Mutational analysis of a minibinder against an archaeal KaiC-like protein

The target is a KaiC-like domain-containing protein from Archaea.

Target sequence: MTTNTNAVELVKEAIDRGAEIILVKVDSKKYVKMSLELVKHFTEFAEGIFVTLNRPYFSLKKMLLKEGVDISKLYFIDCITLQLGGQVIDEERCFYLTSPDPVQLQVTIERAMDLVTVNNRFIYLDSLSTISLYKSFETLVKFLRHLTGKMRLRGFVGTIFTIEKEMDESYYSQISLMVDEVIEVD

Starting binder sequence: DIELKIKTRILHSSSIVLALDKKINDGKATKKDIKLLIKKYKTLSALLQIRKGEKVNTTVNKKSVEKVAKELGLKIDVDKQMKLIEKYL

A model of the two together, with the target as the first chain:
């Protein structure tokens, strides 16, 4: 079914080589399971920020807890609940965006970075493909350049997800120039 | 760390106020949402006053809502919020 090598191992090896910003290109079928495995791994030794564009916090929390992820290691930025008219949950580690605006997202991420004071820090962005559906590529590149720059300055390691075949190859090539390693998961 | 905890609570409570402002403006706020909004204004007022060394007064009214919004740079519809808040005070 799957090989001995998986996304968790590939990301671990990249970090060992000194990668700070890692682009993960993944099949839509494997996306959810791989995301859960990676986040679980990071929360075993780090604290971080989970940016969710695809799944409301309430649903994501249930999935993470079911998989045994220590969510006390995470701050959540929920980019979708208010767009769906969903219920706001009064939990201190969750922050809601009122619009799908990359500027609002960037500001919120930077403020959340101030809350993560441990030595090992990560950002999990789920997913770049989702942002690209709603915004011009120029806007996406500007967002990524600023985000990755802040991550390097503040010592965050990050995995940025893109789902296979959802972006033009020229866009992929430009995004690849902004990251340290590109990992393709079969 | 107490300072980190205060910062986290201010960021969280501010996020909730803005989220509920959007629900109010969209016509989708519930009674539970308004009660939560009142709770968050009490929390924010207390935290801001503690940080400034002021005597804590958590009374929620138009003046205290305007003060919180100004100090934290929250772009909210004060009058619309207060109309709903006053029903549950």
């Amino acid at each position: 079914m799957t090989t001995n090598t998986n996304a968790v191992e590939l990301v671990k090896e990249a970090i060992d080589r000194g990668a700070e910003i890692i682009l993960v290109k993944v099949d839509s079928k494997k996306y959810v399971k791989m995301s859960l495995e990676l986040v679980k791994h990071f929360t075993e030794f780090a604290e971080g920020i989970f940016v969710t564009l695809n799944r409301p916090y309430f649903s994501l929390k249930k999935m993470l807890l079911k998989e045994g992820v220590d969510i006390s290691k995470l701050y959540f930025i929920d980019c979708i609940t208010l767009q769906l008219g969903g219920q706001v949950i009064d939990e201190e580690r969750c922050f809601y965006l009122t619009s799908p605006d990359p500027v609002q997202l960037q500001v919120t991420i930077e403020r959340a970075m101030d809350l993560v004071t441990v030595n090992n820090r990560f950002i999990y962005l789920d997913s770049l493909s989702t942002i690209s559906l709603y915004k011009s590529f120029e806007t996406l590149v500007k967002f990524l350049r600023h985000l990755t720059g802040k991550m390097r300055l503040r010592g965050f390691v990050g995995t940025i997800f893109t789902i296979e075949k959802e972006m033009d190859e020229s866009y992929y090539s430009q995004i690849s120039l902004m990251v340290d390693e590109v990992i393709e998961v079969d | 760390d107490i300072e980190l905890k205060i910062k986290t609570r201010i960021l969280h409570s501010s996020s909730i106020v803005l989220a509920l402002d959007k629900k109010i403006n969209d016509g989708k706020a519930t009674k539970k949402d308004i009660k939560l909004l009142i709770k968050k204004y009490k929390t924010l007022s207390a935290l801001l006053q503690i940080r400034k060394g002021e005597k804590v007064n958590t009374t929620v009214n138009k003046k205290s809502v305007e003060k919180v919004a100004k100090e934290l740079g929250l772009k909210i519809d004060v009058d619309k919020q207060m109309k709903l808040i006053e029903k549950y005070l």

Every structure described here, and every gain, loss or lack of change, is a computed prediction rather than a measurement.

Variant 1. The mutation p.Ala19Pro replaces an alanine in the binder's first helix that rests against target Leu82. Relative to the starting design, which is the initial baseline, it is predicted to be strongly deleterious. Pro19 still meets Leu82 and adds target Thr98, but binder Ile16 loses its contact with target Tyr96. Proline cannot donate a backbone hydrogen bond, so it probably distorts the helix where it lies against the target.

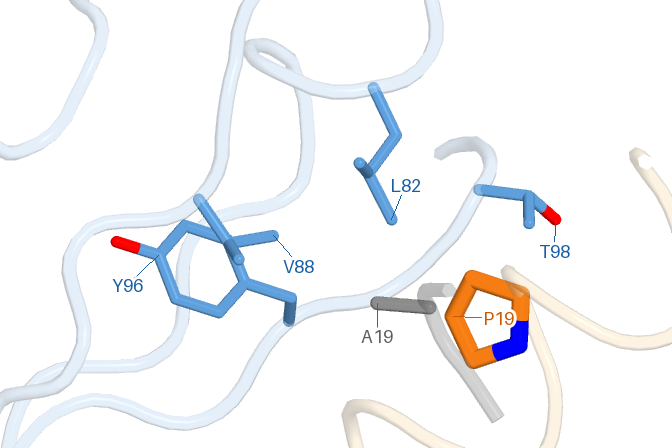
The site of p.Ala19Pro, with the old side chain in gray, the new one in orange, and target Leu82, Val88, Tyr96 and Thr98 in blue. Dashes in these pictures mark polar contacts in a single prediction; some don't hold up in repeat predictions, and the text doesn't count them.

Variant 2. In p.His12Arg, arginine replaces a first-helix histidine that lies against target Asp90, Glu91, Glu92 and Phe95, and hydrogen-bonds to Asp90 and to the target backbone at Glu91 and Cys94. A strongly deleterious effect is predicted. The binder can no longer be placed reliably on the target. Although arginine complements the acidic surroundings in charge, it is probably too long to reproduce the hydrogen bonds of the compact histidine ring.

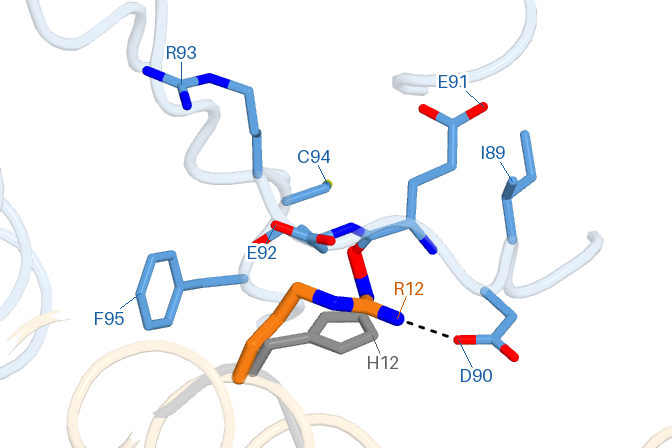
The mutation p.His12Arg beside the target segment from Ile89 to Phe95.

Variant 3. This variant combines p.Leu4Val, p.Leu18Lys and p.Ala19Gly in the first helix with p.Asp33Asn in the second. Binder Leu4 contacts target Leu115 and Thr117, and Ala19 contacts target Leu82, while Leu18 and Asp33 only graze target Thr98 and Gln87, respectively. The combination is predicted to be strongly deleterious, and it yields no dependable model of the complex. Glycine could loosen the helix and remove a packing surface, but the effect cannot be assigned to any one mutation.

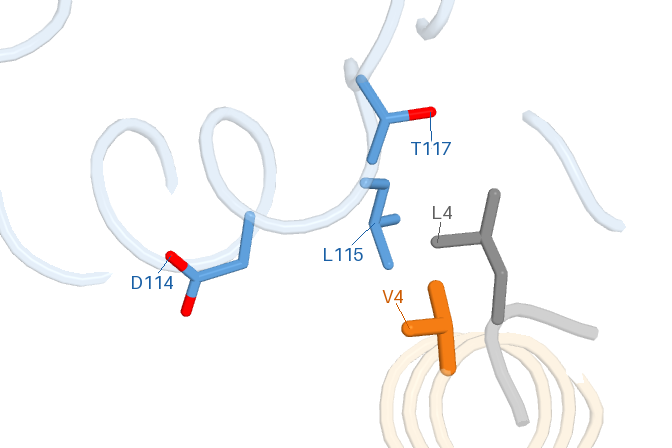
The mutation p.Leu4Val, superimposed on the baseline pose, with target Asp114, Leu115 and Thr117.

Variant 4. The mutation p.Leu11Met alters a first-helix leucine that sits between Phe95, on a target strand, and Arg111 and Leu115, on a target helix. It is predicted to be beneficial, and the variant becomes the baseline. Met11 keeps all three partners and also reaches target Ala112, although binder His12 loses its packing against Phe95. The longer, unbranched side chain may adapt better to the space between strand and helix while remaining hydrophobic.

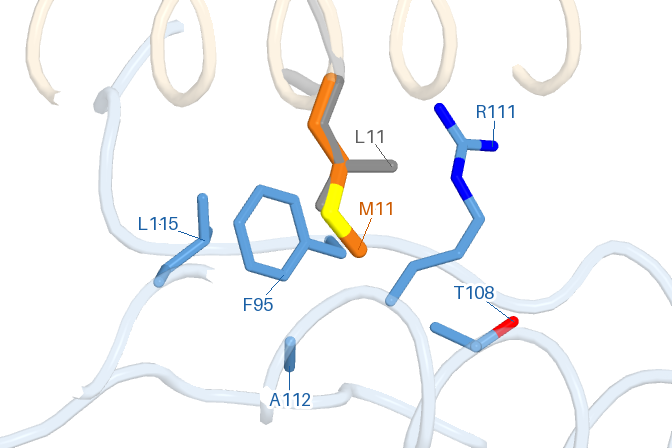
The mutation p.Leu11Met among target Phe95, Thr108, Arg111, Ala112 and Leu115.

Variant 5. The first helix receives p.Lys7Arg, p.Arg9Tyr, p.Met11Glu and p.Leu18Val together. In the baseline, Lys7 lies against target Leu115, Arg9 forms a salt bridge with target Glu92, Met11 contacts target Phe95, Arg111, Ala112 and Leu115, and Leu18 brushes target Thr98. The set is predicted to be strongly deleterious. No trustworthy bound arrangement emerges. Placing a carboxylate in the largely nonpolar site around position 11 and removing the salt bridge are both plausible causes, though neither is tested alone.

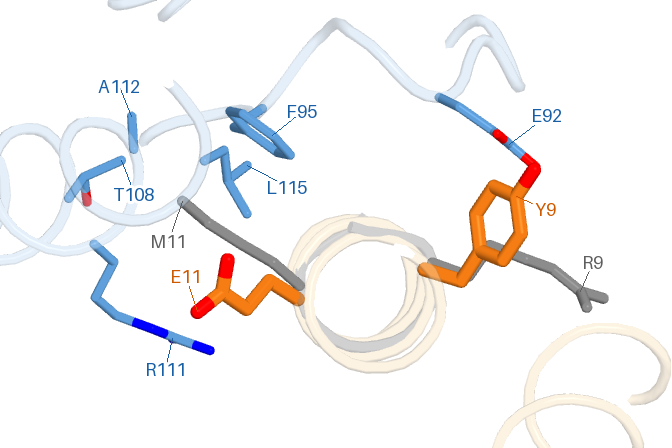
The mutations p.Met11Glu and p.Arg9Tyr, overlaid on the baseline pose, with target Glu92, Phe95, Thr108, Arg111, Ala112 and Leu115.

Variant 6. In the second helix, p.Leu36His replaces a leucine that leans on target Asp90. The predicted effect is deleterious. His36 makes only glancing contact with target Val88 and Asp90, and binder Met11, Leu20 and Lys22 lose their respective contacts with target Leu115, Val88 and Leu82. These scattered losses suggest that the flat, polar ring fills leucine's place poorly and shifts the way the binder sits.

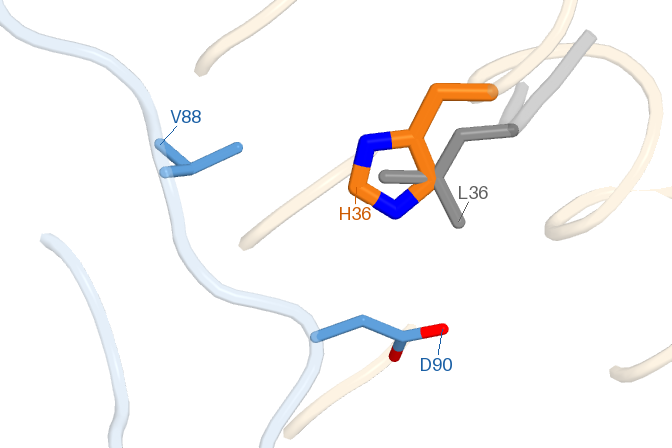
The mutation p.Leu36His next to target Val88 and Asp90.

Variant 7. The mutation p.Leu20Ser puts a small polar residue in place of a first-helix leucine that contacts target Val88. The change is predicted to be beneficial and joins Met11 in the baseline. Ser20 has no persistent contact with the target. Elsewhere, binder Thr8 gains target Glu92, His12 regains target Phe95, and Met11 exchanges target Leu115 for Thr108. Removing bulk may let the helix settle differently, but the contacts of Ser20 itself do not explain the gain.

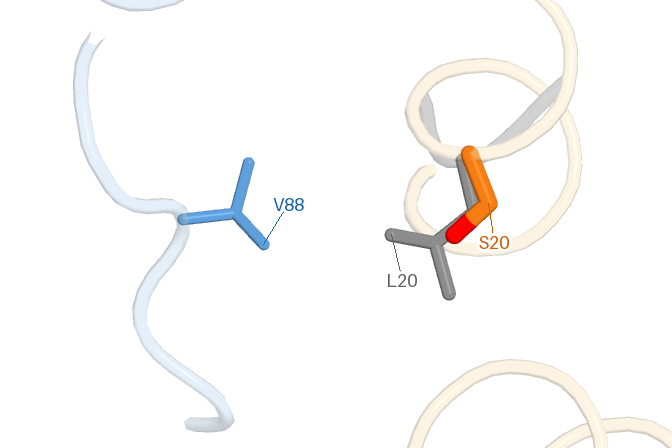
The mutation p.Leu20Ser with target Val88.

Variant 8. With p.Met11Phe, an aromatic ring replaces the binder methionine that now touches target Phe95, Thr108, Arg111 and Ala112. This is predicted to be deleterious. Phe11 trades Thr108 for target Leu115 and keeps the other partners, while binder Thr8 loses target Glu92 and binder Lys23 gains target Leu82. Since methionine outperforms both leucine and phenylalanine, the site appears to reward a slender, flexible chain over a branched or bulky one.

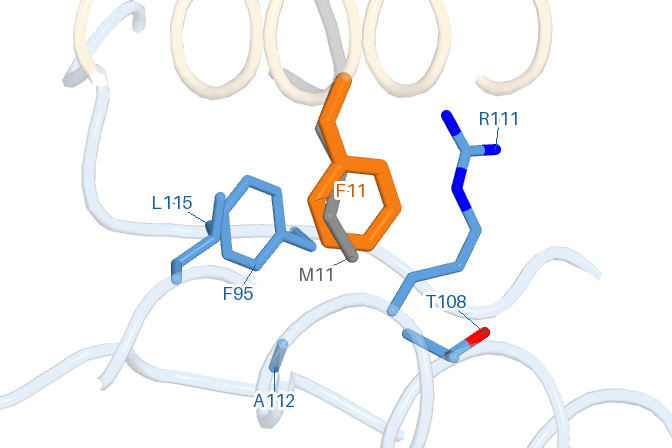
The mutation p.Met11Phe among target Phe95, Thr108, Arg111, Ala112 and Leu115.

Variant 9. Here p.Ile2Glu, p.Leu4Val and p.Ala19Val in the first helix accompany p.Leu89Gln at the binder's C-terminus. Leu4 contacts target Leu115 and Thr117, Ala19 contacts target Leu82, and neither Ile2 nor Leu89 consistently meets the target. Together the mutations are predicted to be beneficial, and all four enter the baseline. Val19 spans target Leu82, Val88 and Tyr96, Val4 retains only Leu115, and Glu2 and Gln89 have no lasting target partners. Binder Thr8 also gains target Tyr75 and Phe95, and Ser15 gains packing against target Tyr96. Fuller coverage of a hydrophobic patch by Val19 is one plausible contribution, but the four effects cannot be separated.

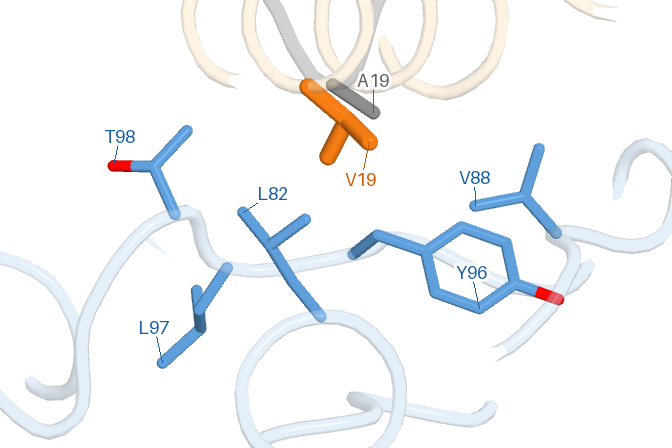
The mutation p.Ala19Val with target Leu82, Val88, Tyr96, Leu97 and Thr98.

Variant 10. The mutation p.His12Phe substitutes a nonpolar ring for the binder histidine that hydrogen-bonds to target Asp90 and the backbone of Glu91 and Cys94. The prediction is strongly deleterious. Phe12 packs broadly, against target Tyr75, Glu92, Arg93, Cys94, Phe95 and Leu115, but makes none of those bonds. Binder Val4 loses Leu115, and Thr8 gives up Tyr75 and Glu92 while gaining Leu115. Taken with p.His12Arg, this suggests that the site needs precisely placed hydrogen bonds, for which neither positive charge nor aromatic packing compensates.

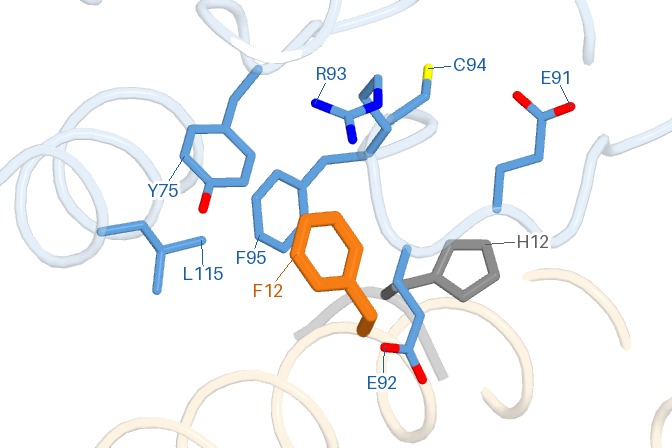
The mutation p.His12Phe with target Tyr75, Glu91 to Phe95, and Leu115.

Variant 11. In the second helix, p.Lys40Gln removes the charge from a lysine that forms a salt bridge with target Asp90. It is predicted to be neutral, and the baseline keeps Lys40. Gln40 hydrogen-bonds to Asp90, while the salt bridge between binder Arg9 and target Glu92 is lost. An uncharged hydrogen-bond donor seems to be an adequate partner for the carboxylate at this position.

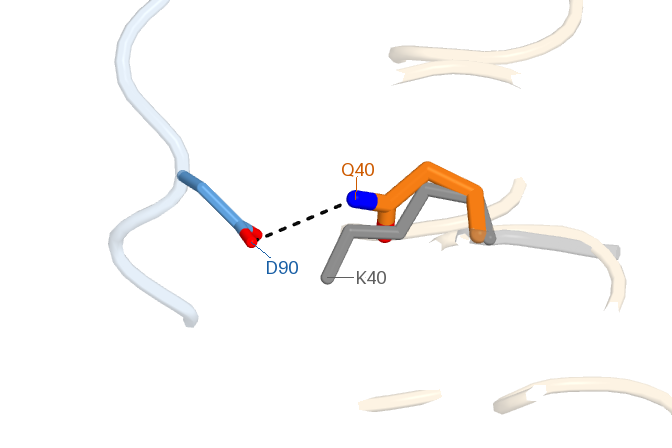
The mutation p.Lys40Gln beside target Asp90.

Variant 12. The mutation p.Thr8Met lengthens a first-helix side chain that touches target Tyr75, Glu92 and Phe95. Its predicted effect is essentially neutral, so Thr8 is retained. Met8 keeps these partners and adds target Arg93 and Leu115, but binder Val19 loses target Tyr96. The local gain may be offset by the loss farther along the helix, so wider contact at one residue need not improve the design.

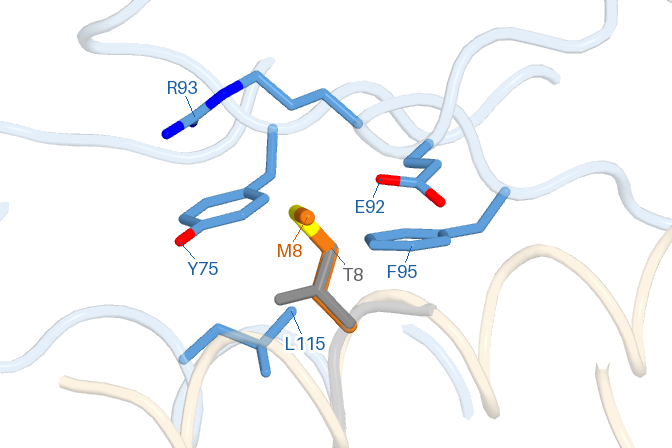
The mutation p.Thr8Met with target Tyr75, Glu92, Arg93, Phe95 and Leu115.

Variant 13. With p.Lys40Leu, a hydrophobic side chain replaces the binder lysine paired with target Asp90. The mutation is predicted to be strongly deleterious, and the binder's position on the target becomes uncertain. Glutamine also removes the charge yet is tolerated, so the likelier cause is that leucine offers the carboxylate no polar partner at all.

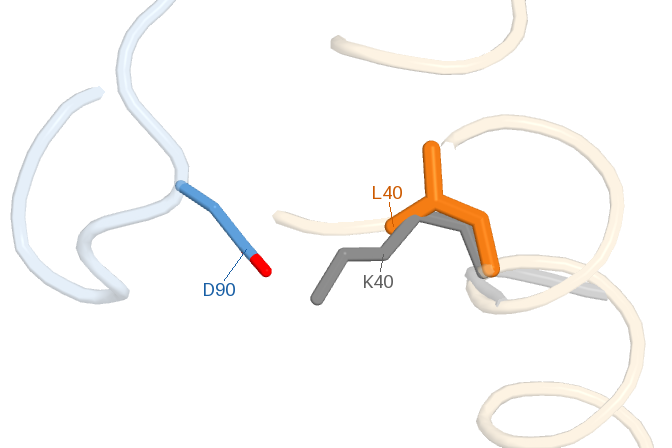
The mutation p.Lys40Leu, superimposed on the baseline pose, with target Asp90.

Variant 14. The mutation p.Leu36Gln exchanges the second-helix leucine resting on target Asp90 for an amide of similar size. A deleterious effect is predicted. Gln36 scarcely reaches Asp90, and binder Asp33 loses a hydrogen bond to target Gln87. Both polar replacements at position 36 weaken the contact, which suggests that leucine's nonpolar shape helps seat the second helix against this target loop, even beside a charged residue.

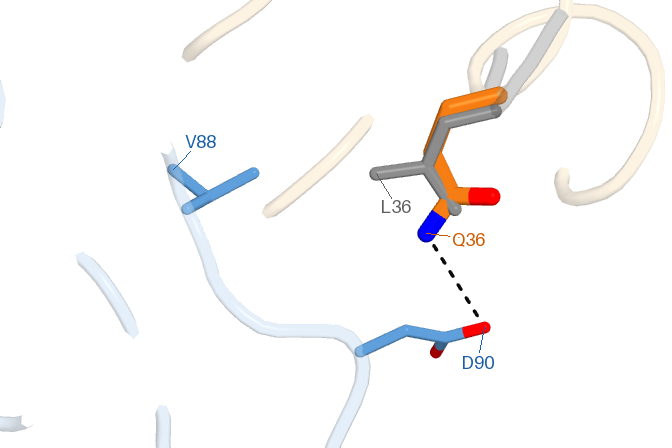
The mutation p.Leu36Gln next to target Val88 and Asp90.

Variant 15. In p.Lys23Tyr, tyrosine replaces a first-helix lysine that lies along target Leu82 and hydrogen-bonds to the backbone of target Gly86. The change is predicted to be strongly deleterious. The modelled complex is too uncertain to show new contacts. Lysine offers a flexible hydrocarbon stem with a donor at its tip, and a rigid phenol ring probably cannot fill both roles in the same space.

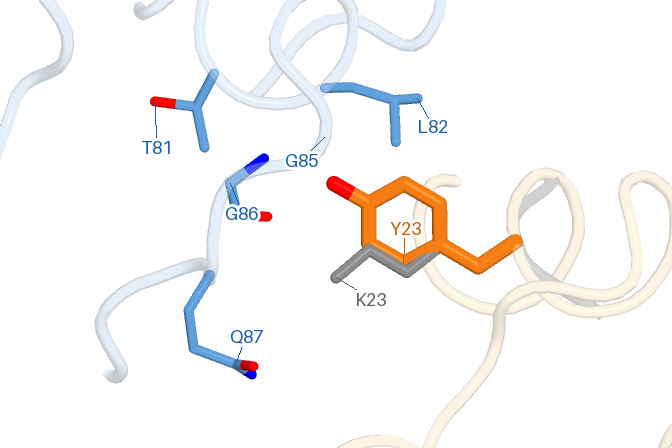
The mutation p.Lys23Tyr, overlaid on the baseline pose, with target Thr81, Leu82, Gly85, Gly86 and Gln87.

The best design is variant 9, which carries p.Ile2Glu, p.Leu4Val, p.Leu11Met, p.Ala19Val, p.Leu20Ser and p.Leu89Gln. Relative to the starting design, these mutations together are predicted to be strongly beneficial, and the interface is modelled with confidence.

Final binder sequence: DEEVKIKTRIMHSSSIVLVSDKKINDGKATKKDIKLLIKKYKTLSALLQIRKGEKVNTTVNKKSVEKVAKELGLKIDVDKQMKLIEKYQ

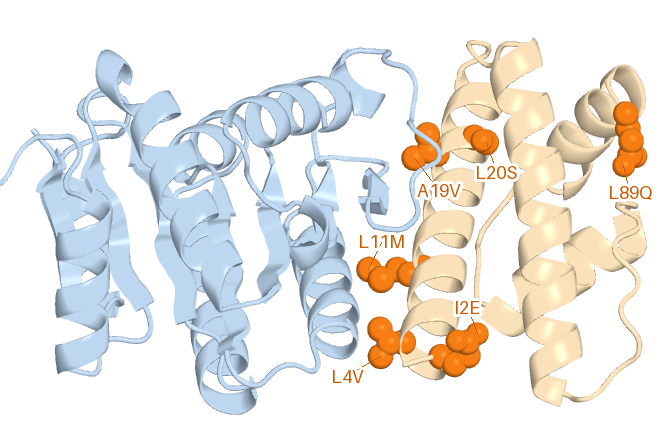
The final complex, with the target in pale blue, the binder in pale orange, and side chains that differ from the starting design as orange spheres.

The predictions favor a binder whose first helix covers the target strand around Phe95 and Tyr96, while both helices engage the loop containing target Asp90. On the first helix, they favor histidine at position 12 for its hydrogen bonds, flexible methionine at 11 between target strand and helix, and lysine at 23 to reach the backbone of target Gly86. Serine is preferred to leucine at 20, and position 8 accepts threonine or methionine. Valine at 19 covers target Leu82, Val88 and Tyr96, although its support comes only from a combined variant. On the second helix, the predictions favor leucine at 36 and a hydrogen-bond donor, lysine or glutamine, at 40. Binder Arg9, Ser15, Ile16 and Lys39 also contact the target but are not tested individually.

The predictions disfavor arginine or phenylalanine at binder position 12, phenylalanine at 11, proline at 19, tyrosine at 23, polar histidine or glutamine at 36, and nonpolar leucine at 40. Glutamate at 11 and glycine at 19 are also suspect, although each appears only alongside other mutations.